Lecture notes on a nanobody for an Immunity protein 40 domain-containing protein

The target is an Immunity protein 40 domain-containing protein from Pseudomonadota, and the binder is a nanobody. Residues are numbered sequentially along each chain shown.

Target sequence: MSDLDLLPKYLADKSISEQEIVLPTAEAIEAIDILESQGYLVLGWEGWVKSSNGVIGHQNAPQGTISLEGLSVASAAQLCRETIQKEAAQWLTSNQGSKDELHICITV

Starting nanobody sequence: DVQLVESGGGLVQAGGSLGLSCAASGTIKNILLMGWYRQAPGKQREMVATSFISGFTDYADSAKGRFTISRDNAKNTVYLQMNSLKPEDTAVYYCNYIVLGEGGSFIGYWGQGTQVTVSS

Backbone model:
């Protein structure tokens, strides 16, 4: 059973992983909204960078992890959305002109 | 070396009000949220209210309409105004700050807690 089973098919099919929720930034934000509405606690996220030749790497990728318990479902989702948006914007600025694609892996 | 210090707790009659504050000693950077939690005897610690640097706020259902979180960003201080207090609000109240650390980790700081007791 994978975390992709928590998402509607149209969104799960866009994941670049068959096992994990790994989506482009906008789709990752949508996934977090859906998970929150279903009462799932989002534990964190990690940047995955897909190169133009299809290689997936994590170096120079942004990441954010929730290292503390006790956040509400709403607060955890909001923290992840805000940090994903901030770090993705910074990544795009630092990688202007690159054909690499940032994806966001979401941990539930 | 950040330390969080709560103040403002005490004994109050039901229906009364208290204001809590929490100040950070030392330099704290990259604050993402400031919040209040509480723990009653024999119960798990629960969120009461959180205030994100972005302006988003979240309240537990038990606090909505009665409690207001606010902050003074210049002083890195968070407040909780508690009105219409009930005996069920009796607990130790803790402040919590979450910051973004190097490498994208979230780092939490907790205060020592301040006792709030609401008599019937």
């Amino acid at each position: 059973m994978s975390d992709l089973d928590l998402l509607p098919k149209y969104l799960a099919d866009k994941s670049i992983s068959e096992q994990e929720i790994v989506l482009p930034t906008a789709e990752a934000i949508e996934a977090i909204d859906i998970l929150e509405s279903q009462g799932y606690l989002v534990l964190g996220w990690e940047g995955w960078v897909k190169s133009s030749n299809g290689v997936i790497g994590h170096q120079n990728a942004p990441q954010g992890t929730i290292s503390l318990e006790g956040l509400s479902v709403a607060s955890a989702a909001q923290l992840c959305r805000e940090t994903i948006q901030k770090e993705a914007a910074q990544w795009l600025t630092s990688n202007q002109g690159s054909k690499d694609e940032l994806h966001i892996c979401i941990t539930v | 070396d950040v330390q969080l210090v709560e103040s403002g707790g005490g004994l109050v009659q039901a229906g009364g009000s208290l204001g809590l504050s929490c100040a950070a000693s030392g330099t704290i950077k990259n604050i993402l949220l400031m919040g209040w939690y509480r723990q009653a005897p024999g119960k798990q610690r629960e969120m009461v209210a959180t205030s994100f640097i972005s302006g988003f706020t979240d309240y537990a259902d038990s606090a909505k309409g009665r409690f207001t979180i606010s902050r003074d960003n210049a002083k890195n201080t968070v407040y909780l105004q508690m009105n219409s207090l009930k005996p069920e609000d009796t607990a130790v109240y803790y402040c919590n700050y979450i910051v973004l650390g190097e490498g994208g980790s979230f780092i939490g700081y907790w205060g020592q807690g301040t006792q709030v007791t609401v008599s019937s």

None of the nanobodies described here has been made or tested; the structures are computed, and every effect on binding is a prediction.

The first trial makes two replacements in the starting design, which serves as the first incumbent: asparagine in place of Ser54, in CDR2, and valine in place of Ile107, in CDR3. Ser54 hydrogen-bonds to the target's Glu82, while Ile107 has no steady contact with the target. The variant with both replacements binds the target worse, probably. The starting design remains the incumbent. Neither new side chain settles into a position the model is sure of, so the contacts do not explain the result, and the two replacements cannot be separated. One possibility is that asparagine, bulkier than serine, sits less easily beside Glu82.

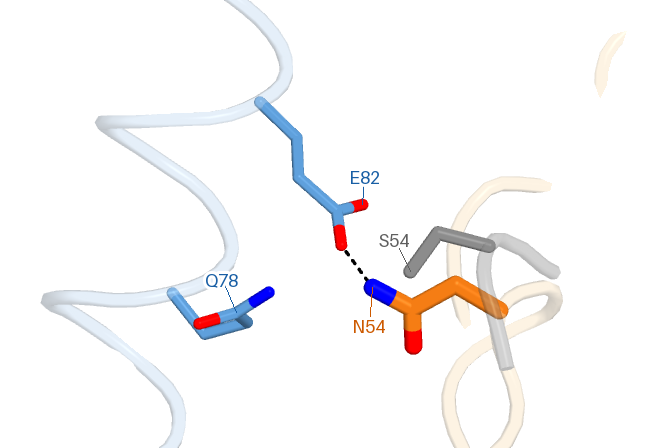
Close-up of asparagine in place of Ser54, with the old side chain in gray, the new one in orange and the target's Gln78 and Glu82 in blue. These views use one predicted model apiece and draw its polar contacts as dashes; the text counts only contacts that most of the models share.

The second trial puts glutamate in place of Ile53, in CDR2. The isoleucine has no steady contact with the target. Annotation for the binder: Glu53 makes it bind the target better, by prediction. The replacement is carried forward, and the design with Glu53 becomes the incumbent. Glu53 forms a salt bridge with the target's Lys86, and elsewhere the binder's Phe106 now also rests against the target's Gly64. The likely reason is charge: an acidic side chain finds a basic partner where an oily one had none.

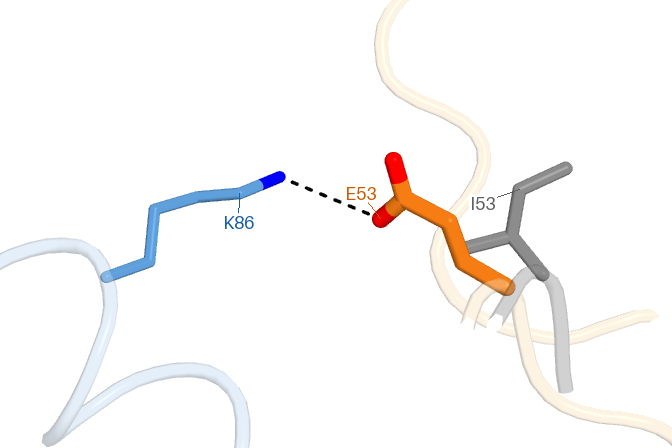
Close-up of glutamate in place of Ile53, with the target's Lys86.

The third trial places arginine in place of Ser105, in CDR3. The serine makes no steady contact with the target. For the Arg105 variant, predicted affinity is at parity. The incumbent stays as it was, with serine at 105. The arginine only grazes the target's Gln63 and Thr65. Its positive charge finds no acidic partner in this model, which probably leaves the longer side chain with little to contribute.

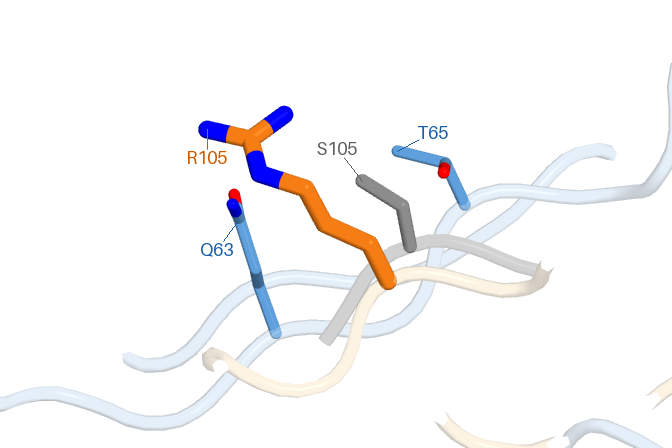
Close-up of arginine in place of Ser105, with the target's Gln63 and Thr65.

The fourth trial combines aspartate in place of Leu33, in CDR1, with tryptophan in place of Phe52, in CDR2. Leu33 makes only slight contact with the target's Leu71, whereas Phe52 lies against Ser75, Gln78, Leu79 and Glu82 of the target. Annotation: Asp33 with Trp52, probably a much worse binder. The incumbent is kept. The model places neither new side chain with confidence, so there are no new contacts to read. A charge near the target's oily Leu71 and a bulkier ring at 52 are both plausible burdens, but the pair does not show which matters more.

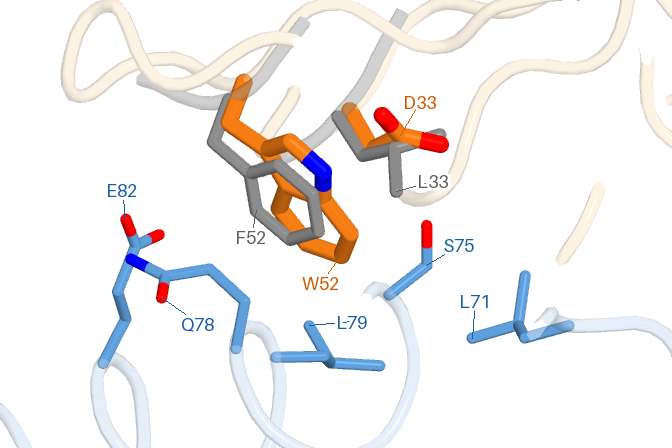
Close-up of tryptophan in place of Phe52 and aspartate in place of Leu33, with the target's Leu71, Ser75, Gln78, Leu79 and Glu82.

The fifth trial puts tyrosine in place of Phe56, in CDR2. The phenylalanine packs against the target's Gln78. Bearing the Tyr56 substitution, the binder is predicted to bind the target with unchanged strength. The incumbent keeps its phenylalanine. Tyrosine packs against the same Gln78. The two residues share an aromatic ring, and the added hydroxyl makes no target contact of its own, which fits the lack of change.

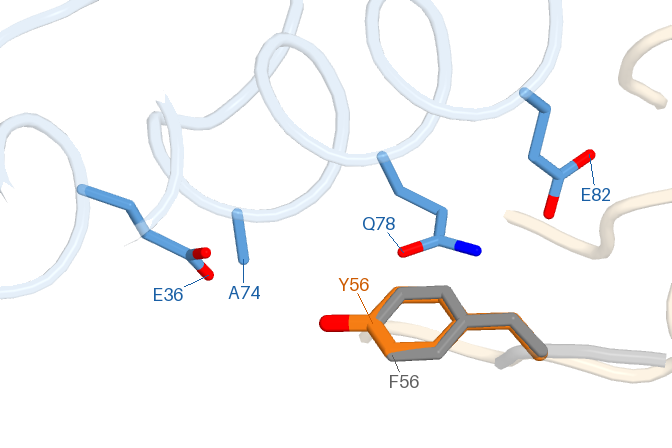
Close-up of tyrosine in place of Phe56, with the target's Glu36, Ala74, Gln78 and Glu82.

The sixth trial puts aspartate in place of Asn30, in CDR1. The asparagine has no steady contact with the target. It seems that Asp30, when placed in the incumbent, is inconsequential for predicted binding. Asn30 is retained. The aspartate makes no steady contact either, although the binder's Met47 now packs against the target's Ser72. A new negative charge probably counts for little when it does not engage a partner.

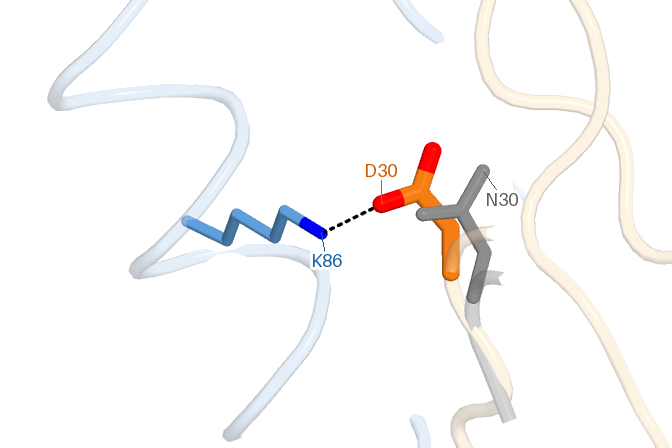
Close-up of aspartate in place of Asn30, with the target's Lys86.

The seventh trial makes two replacements in CDR2: tyrosine in place of Phe52 and glutamine in place of Asp58. Phe52 packs against the target's Ser75, Gln78, Leu79 and Glu82, and Asp58 hydrogen-bonds to the target's Ser72 and Ser75. The variant with both binds the target worse, probably. The incumbent does not change. Neither new side chain has a dependable position in the model, so the contacts give no account of the loss. Adding a polar hydroxyl at 52 and removing the negative charge at 58 may each cost something, and the trial does not divide the blame.

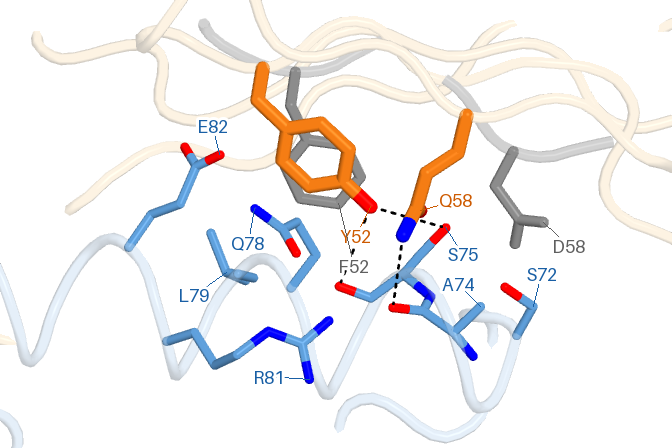
Close-up of tyrosine in place of Phe52 and glutamine in place of Asp58, with the target's Ser72, Ala74, Ser75, Gln78, Leu79, Arg81 and Glu82.

The eighth trial returns to position 56, with proline in place of Phe56. The phenylalanine lies against the target's Gln78. Annotation for the binder: Pro56 makes it bind the target much worse, by prediction. Phe56 stays in the incumbent. The model is unsure where the proline sits. Proline lacks the aromatic ring that phenylalanine and tyrosine both lay on Gln78, and it also stiffens the backbone; either could contribute.

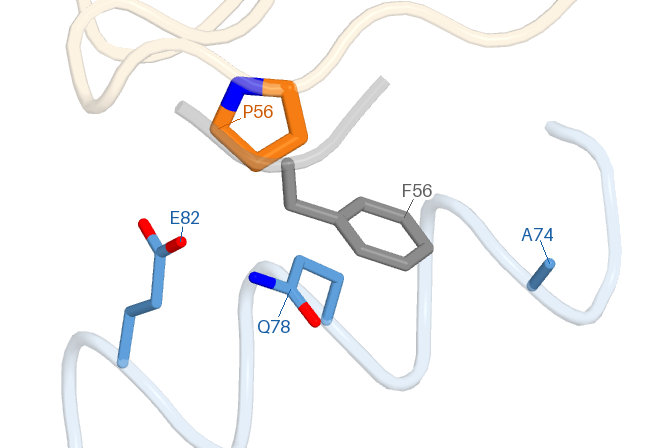
Close-up of proline in place of Phe56, with the target's Ala74, Gln78 and Glu82.

The ninth trial places asparagine in place of Ser54 by itself, now in the incumbent that carries Glu53. Ser54 hydrogen-bonds to the target's Glu82. For the Asn54 variant, predicted affinity shows a large loss. Ser54 is kept. Again the asparagine has no settled position, so its contacts cannot be read. Because this replacement stands alone, the loss here belongs to it. Asparagine is polar too, so its larger size is the more likely difficulty.

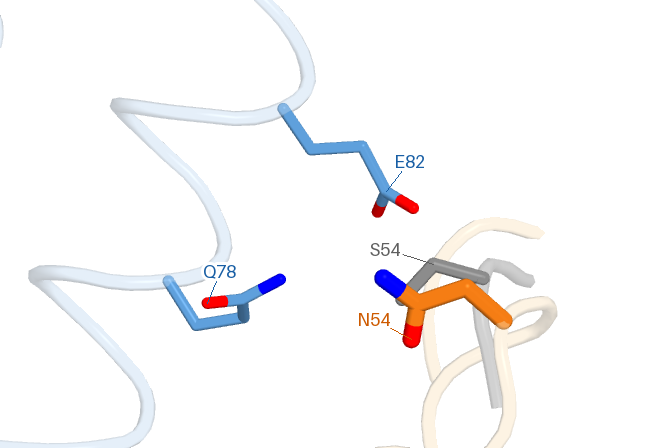
Close-up of asparagine in place of Ser54, with the target's Gln78 and Glu82.

The tenth trial puts proline in place of the same Ser54, whose partner is the target's Glu82. Annotation: Pro54, probably a much worse binder. The incumbent still has serine at this position. The proline is not placed reliably. Its side chain has no hydroxyl and cannot hydrogen-bond to Glu82 as serine does, which is a likely part of the loss.

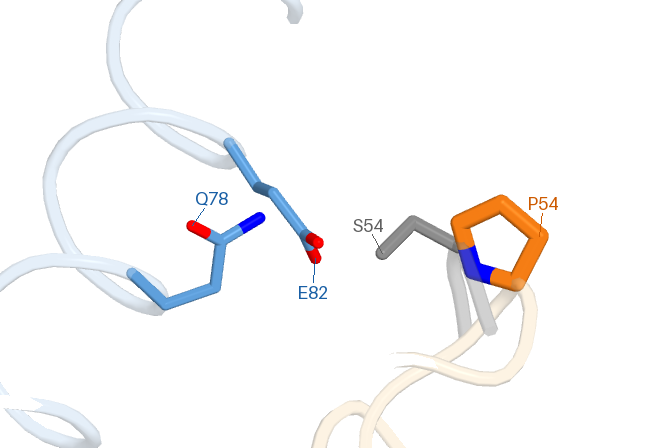
Close-up of proline in place of Ser54, with the target's Gln78 and Glu82.

The eleventh trial puts lysine in place of Thr50, in CDR2. The threonine hydrogen-bonds to the target's Ser75. Bearing the Lys50 substitution, the binder is predicted to bind the target much less strongly. Thr50 remains in the incumbent. The model finds no trustworthy position for the lysine. A long, charged side chain is probably a poor substitute where a short one with a hydroxyl reaches a serine.

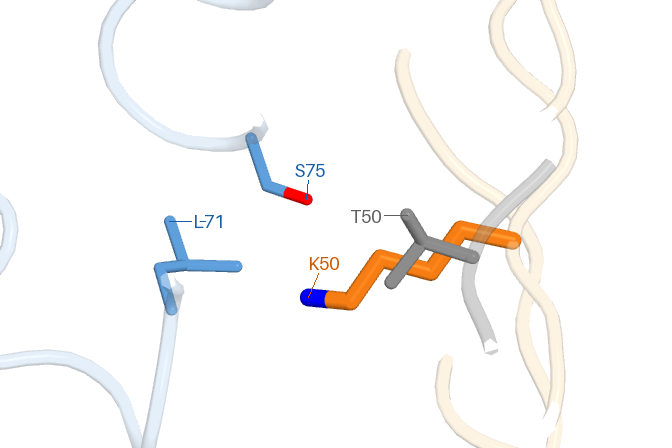
Close-up of lysine in place of Thr50, with the target's Leu71 and Ser75.

The twelfth trial puts valine in place of Leu32, in CDR1. The leucine packs against the target's Leu79 and Thr83. It seems that Val32, when placed in the incumbent, is strongly favorable to predicted binding. The incumbent now carries both Glu53 and Val32. Valine keeps the contacts with Leu79 and Thr83. Around it, the binder's Met47 gains packing on the target's Leu71 and Ser72, and Leu100 gains packing on Thr83, while Tyr37 gives up its packing on Gly70. A smaller oily side chain may let its neighbors settle closer, though these contacts do not fully account for so large a gain.

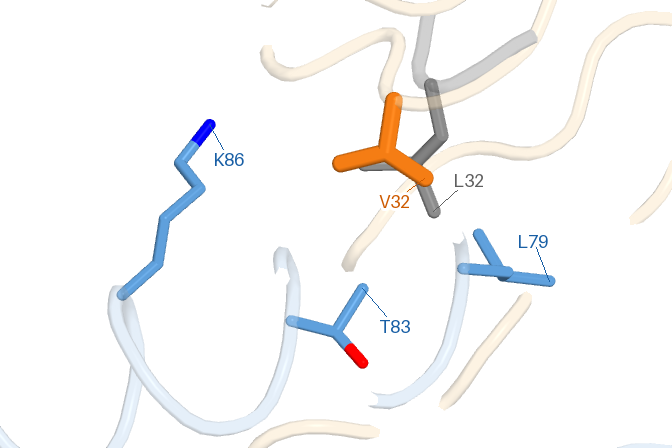
Close-up of valine in place of Leu32, with the target's Leu79, Thr83 and Lys86.

The thirteenth trial puts leucine in place of Glu53, the residue that forms a salt bridge with the target's Lys86. The Leu53 variant binds the target much worse, probably. Glu53 is retained. Leucine makes only a glancing contact with the target's Glu82, and Met47 loses its packing on the target's Leu71. The uncharged side chain cannot pair with Lys86, which is the likely main cost.

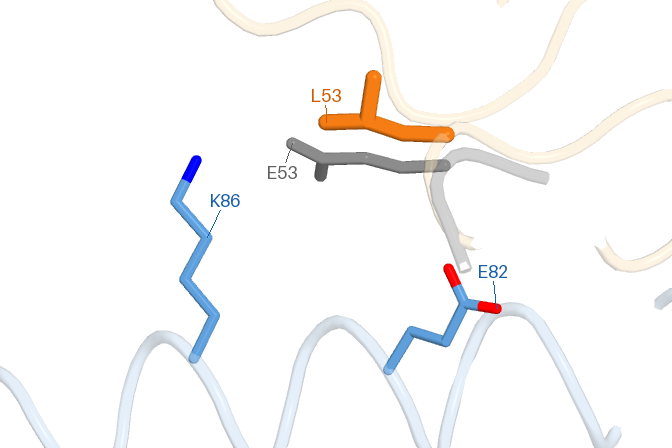
Close-up of leucine in place of Glu53, with the target's Glu82 and Lys86.

The fourteenth trial combines alanine in place of Phe52 with methionine in place of Leu100, in CDR3. Phe52 packs against the target's Ser75, Gln78, Leu79 and Glu82; Leu100 packs against Thr83, Lys86 and Glu87. Annotation for the binder: Ala52 with Met100 makes it bind the target far worse, by prediction. Both replacements are set aside. Alanine just reaches Gln78 and Glu82, and methionine keeps only Thr83. Phe56 gains Ala74 and Ser75, and Ile98 gains Leu71, but Met47 loses Leu71 and Ser72. The small alanine probably leaves much of the old packing surface uncovered, though methionine's share is unknown.

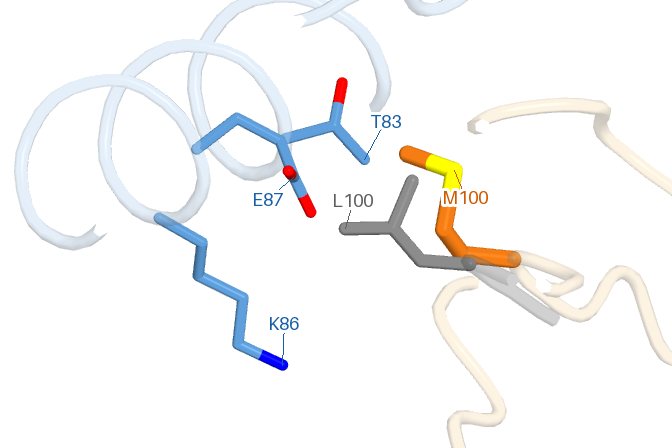
Close-up of methionine in place of Leu100, with the target's Thr83, Lys86 and Glu87.

The fifteenth trial combines proline in place of Phe52 with tyrosine in place of Phe106, in CDR3. Phe52 has the same four target neighbors as before, and Phe106 packs against the target's Gly64, Thr65, Ile66 and Thr83. For the variant with Pro52 and Tyr106, predicted affinity shows a large loss. The incumbent keeps both phenylalanines. Neither replacement is confidently placed, so the contacts do not say which one does the harm. Proline does lack the broad oily surface of phenylalanine, a plausible part of the cost.

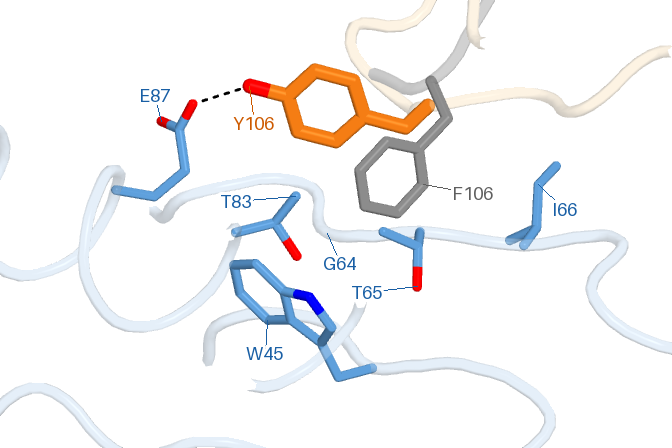
Close-up of tyrosine in place of Phe106, with the target's Trp45, Gly64, Thr65, Ile66, Thr83 and Glu87.

The sixteenth trial combines leucine in place of Phe52 with arginine in place of Ser105. Phe52 packs against the target's Ser75, Gln78, Leu79 and Glu82, while Ser105 merely brushes Gln63. Annotation: Leu52 with Arg105, probably a much better binder. Both replacements are carried forward, joining Glu53 and Val32 in the incumbent. Leu52 still packs against Gln78, Leu79 and Glu82. Arg105 forms a salt bridge with the target's Glu46, hydrogen-bonds to the backbone of Gln59, and packs against Glu46, Ala61, Pro62 and Thr65. Phe56 gains Ala74, Ile98 gains Ile66, and Gly103 gains a backbone-to-backbone hydrogen bond with Gly47. The arginine's charge pairing is a likely contributor, but the two replacements arrive together and the gain cannot be divided between them.

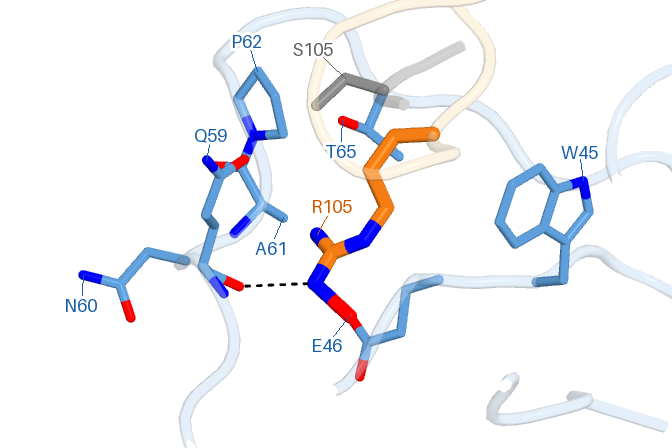
Close-up of arginine in place of Ser105, with the old binder laid onto the new pose and the target's Trp45, Glu46, Gln59, Asn60, Ala61, Pro62 and Thr65.

The seventeenth trial puts phenylalanine in place of Ser54, which hydrogen-bonds to the target's Glu82. Bearing the Phe54 substitution, the binder is predicted to bind the target less strongly. Ser54 stays. The phenylalanine packs against Glu82 but cannot hydrogen-bond to it through its side chain. Ile98 loses Ile66, Arg105 loses its packing on Glu46, and Gly103 exchanges its backbone bond with Gly47 for one with Gln63. A large oily ring is probably a poor exchange for a small hydroxyl beside an acidic residue.

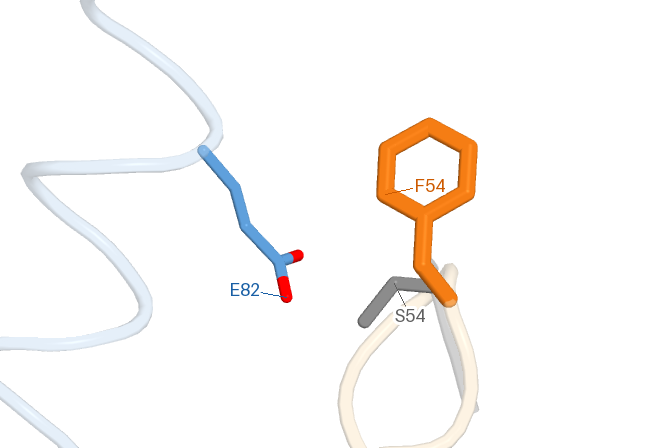
Close-up of phenylalanine in place of Ser54, with the target's Glu82.

The eighteenth trial puts phenylalanine in place of Leu100, which packs against the target's Thr83 and Glu87. It seems that Phe100, when placed in the incumbent, is strongly unfavorable to predicted binding. Leu100 is kept. The new ring packs against Gln63, Gly64 and Glu87, leaving Thr83. Tyr37 gains a hydrogen bond to the backbone of Gly70 and Ile98 gains Leu71, but Ile98 loses Ile66, Met47 loses Ser72, and Glu53 loses its salt bridge with Lys86. The bulkier ring probably disturbs its surroundings more than its own contacts repay.

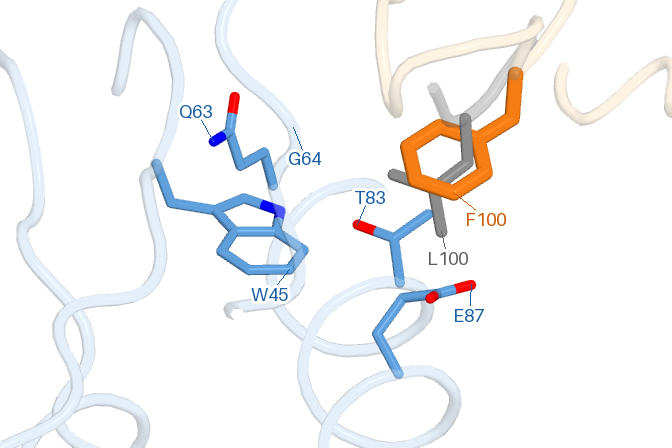
Close-up of phenylalanine in place of Leu100, with the target's Trp45, Gln63, Gly64, Thr83 and Glu87.

The overall best design is therefore the one from the sixteenth trial, with Val32, Leu52, Glu53 and Arg105, and it is predicted to bind far better than the starting design.

Final nanobody sequence: DVQLVESGGGLVQAGGSLGLSCAASGTIKNIVLMGWYRQAPGKQREMVATSLESGFTDYADSAKGRFTISRDNAKNTVYLQMNSLKPEDTAVYYCNYIVLGEGGRFIGYWGQGTQVTVSS

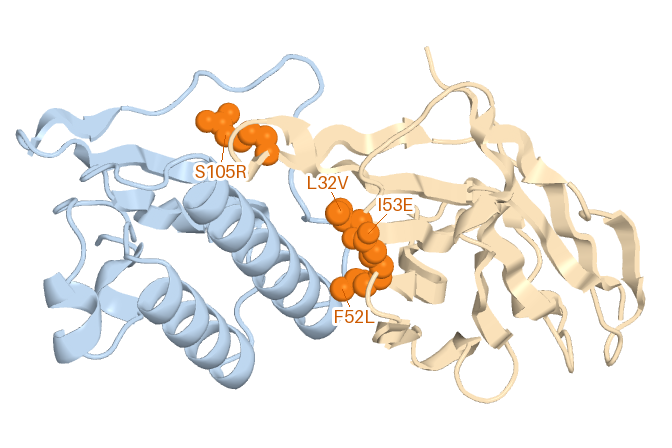
The whole final complex, with the target in pale blue, the binder in pale orange, and the side chains that differ from the start as orange spheres.

What does this target want from a binder? The predictions favor an oily core flanked by well-matched charges. At the core, the binder's Val32, Leu52, Leu100 and Phe106 pack around the target's Leu79 and Thr83. Valine is favored over leucine at 32. At 52, phenylalanine and leucine both appear in strong designs, while tryptophan, tyrosine, alanine and proline appear only in weaker pairs, so the case against each is suggestive. Leucine is favored over phenylalanine at 100; methionine there, like tyrosine at 106, is tried only alongside another replacement.

For charge, the clearest preference is glutamate at 53, facing the target's Lys86; leucine there is predicted to be much worse. Arginine at 105 suits the target's Glu46 in the final model, yet it is neutral when tried alone in an earlier incumbent, so its value may depend on its surroundings.

Small hydroxyl side chains are favored where CDR2 meets the target's helices: Ser54 beside Glu82 and Thr50 beside Ser75. Asparagine, proline and phenylalanine are all predicted to cost binding at 54, as is lysine at 50. Asp58, bonded to Ser72 and Ser75, looks worth keeping, though its only replacement comes as part of a pair. Position 56 accepts phenylalanine or tyrosine against Gln78, but not proline. In short, the predictions advise against bulk at 54, long charged side chains at 50, and the loss of the acid at 53 or the aromatic ring at 56.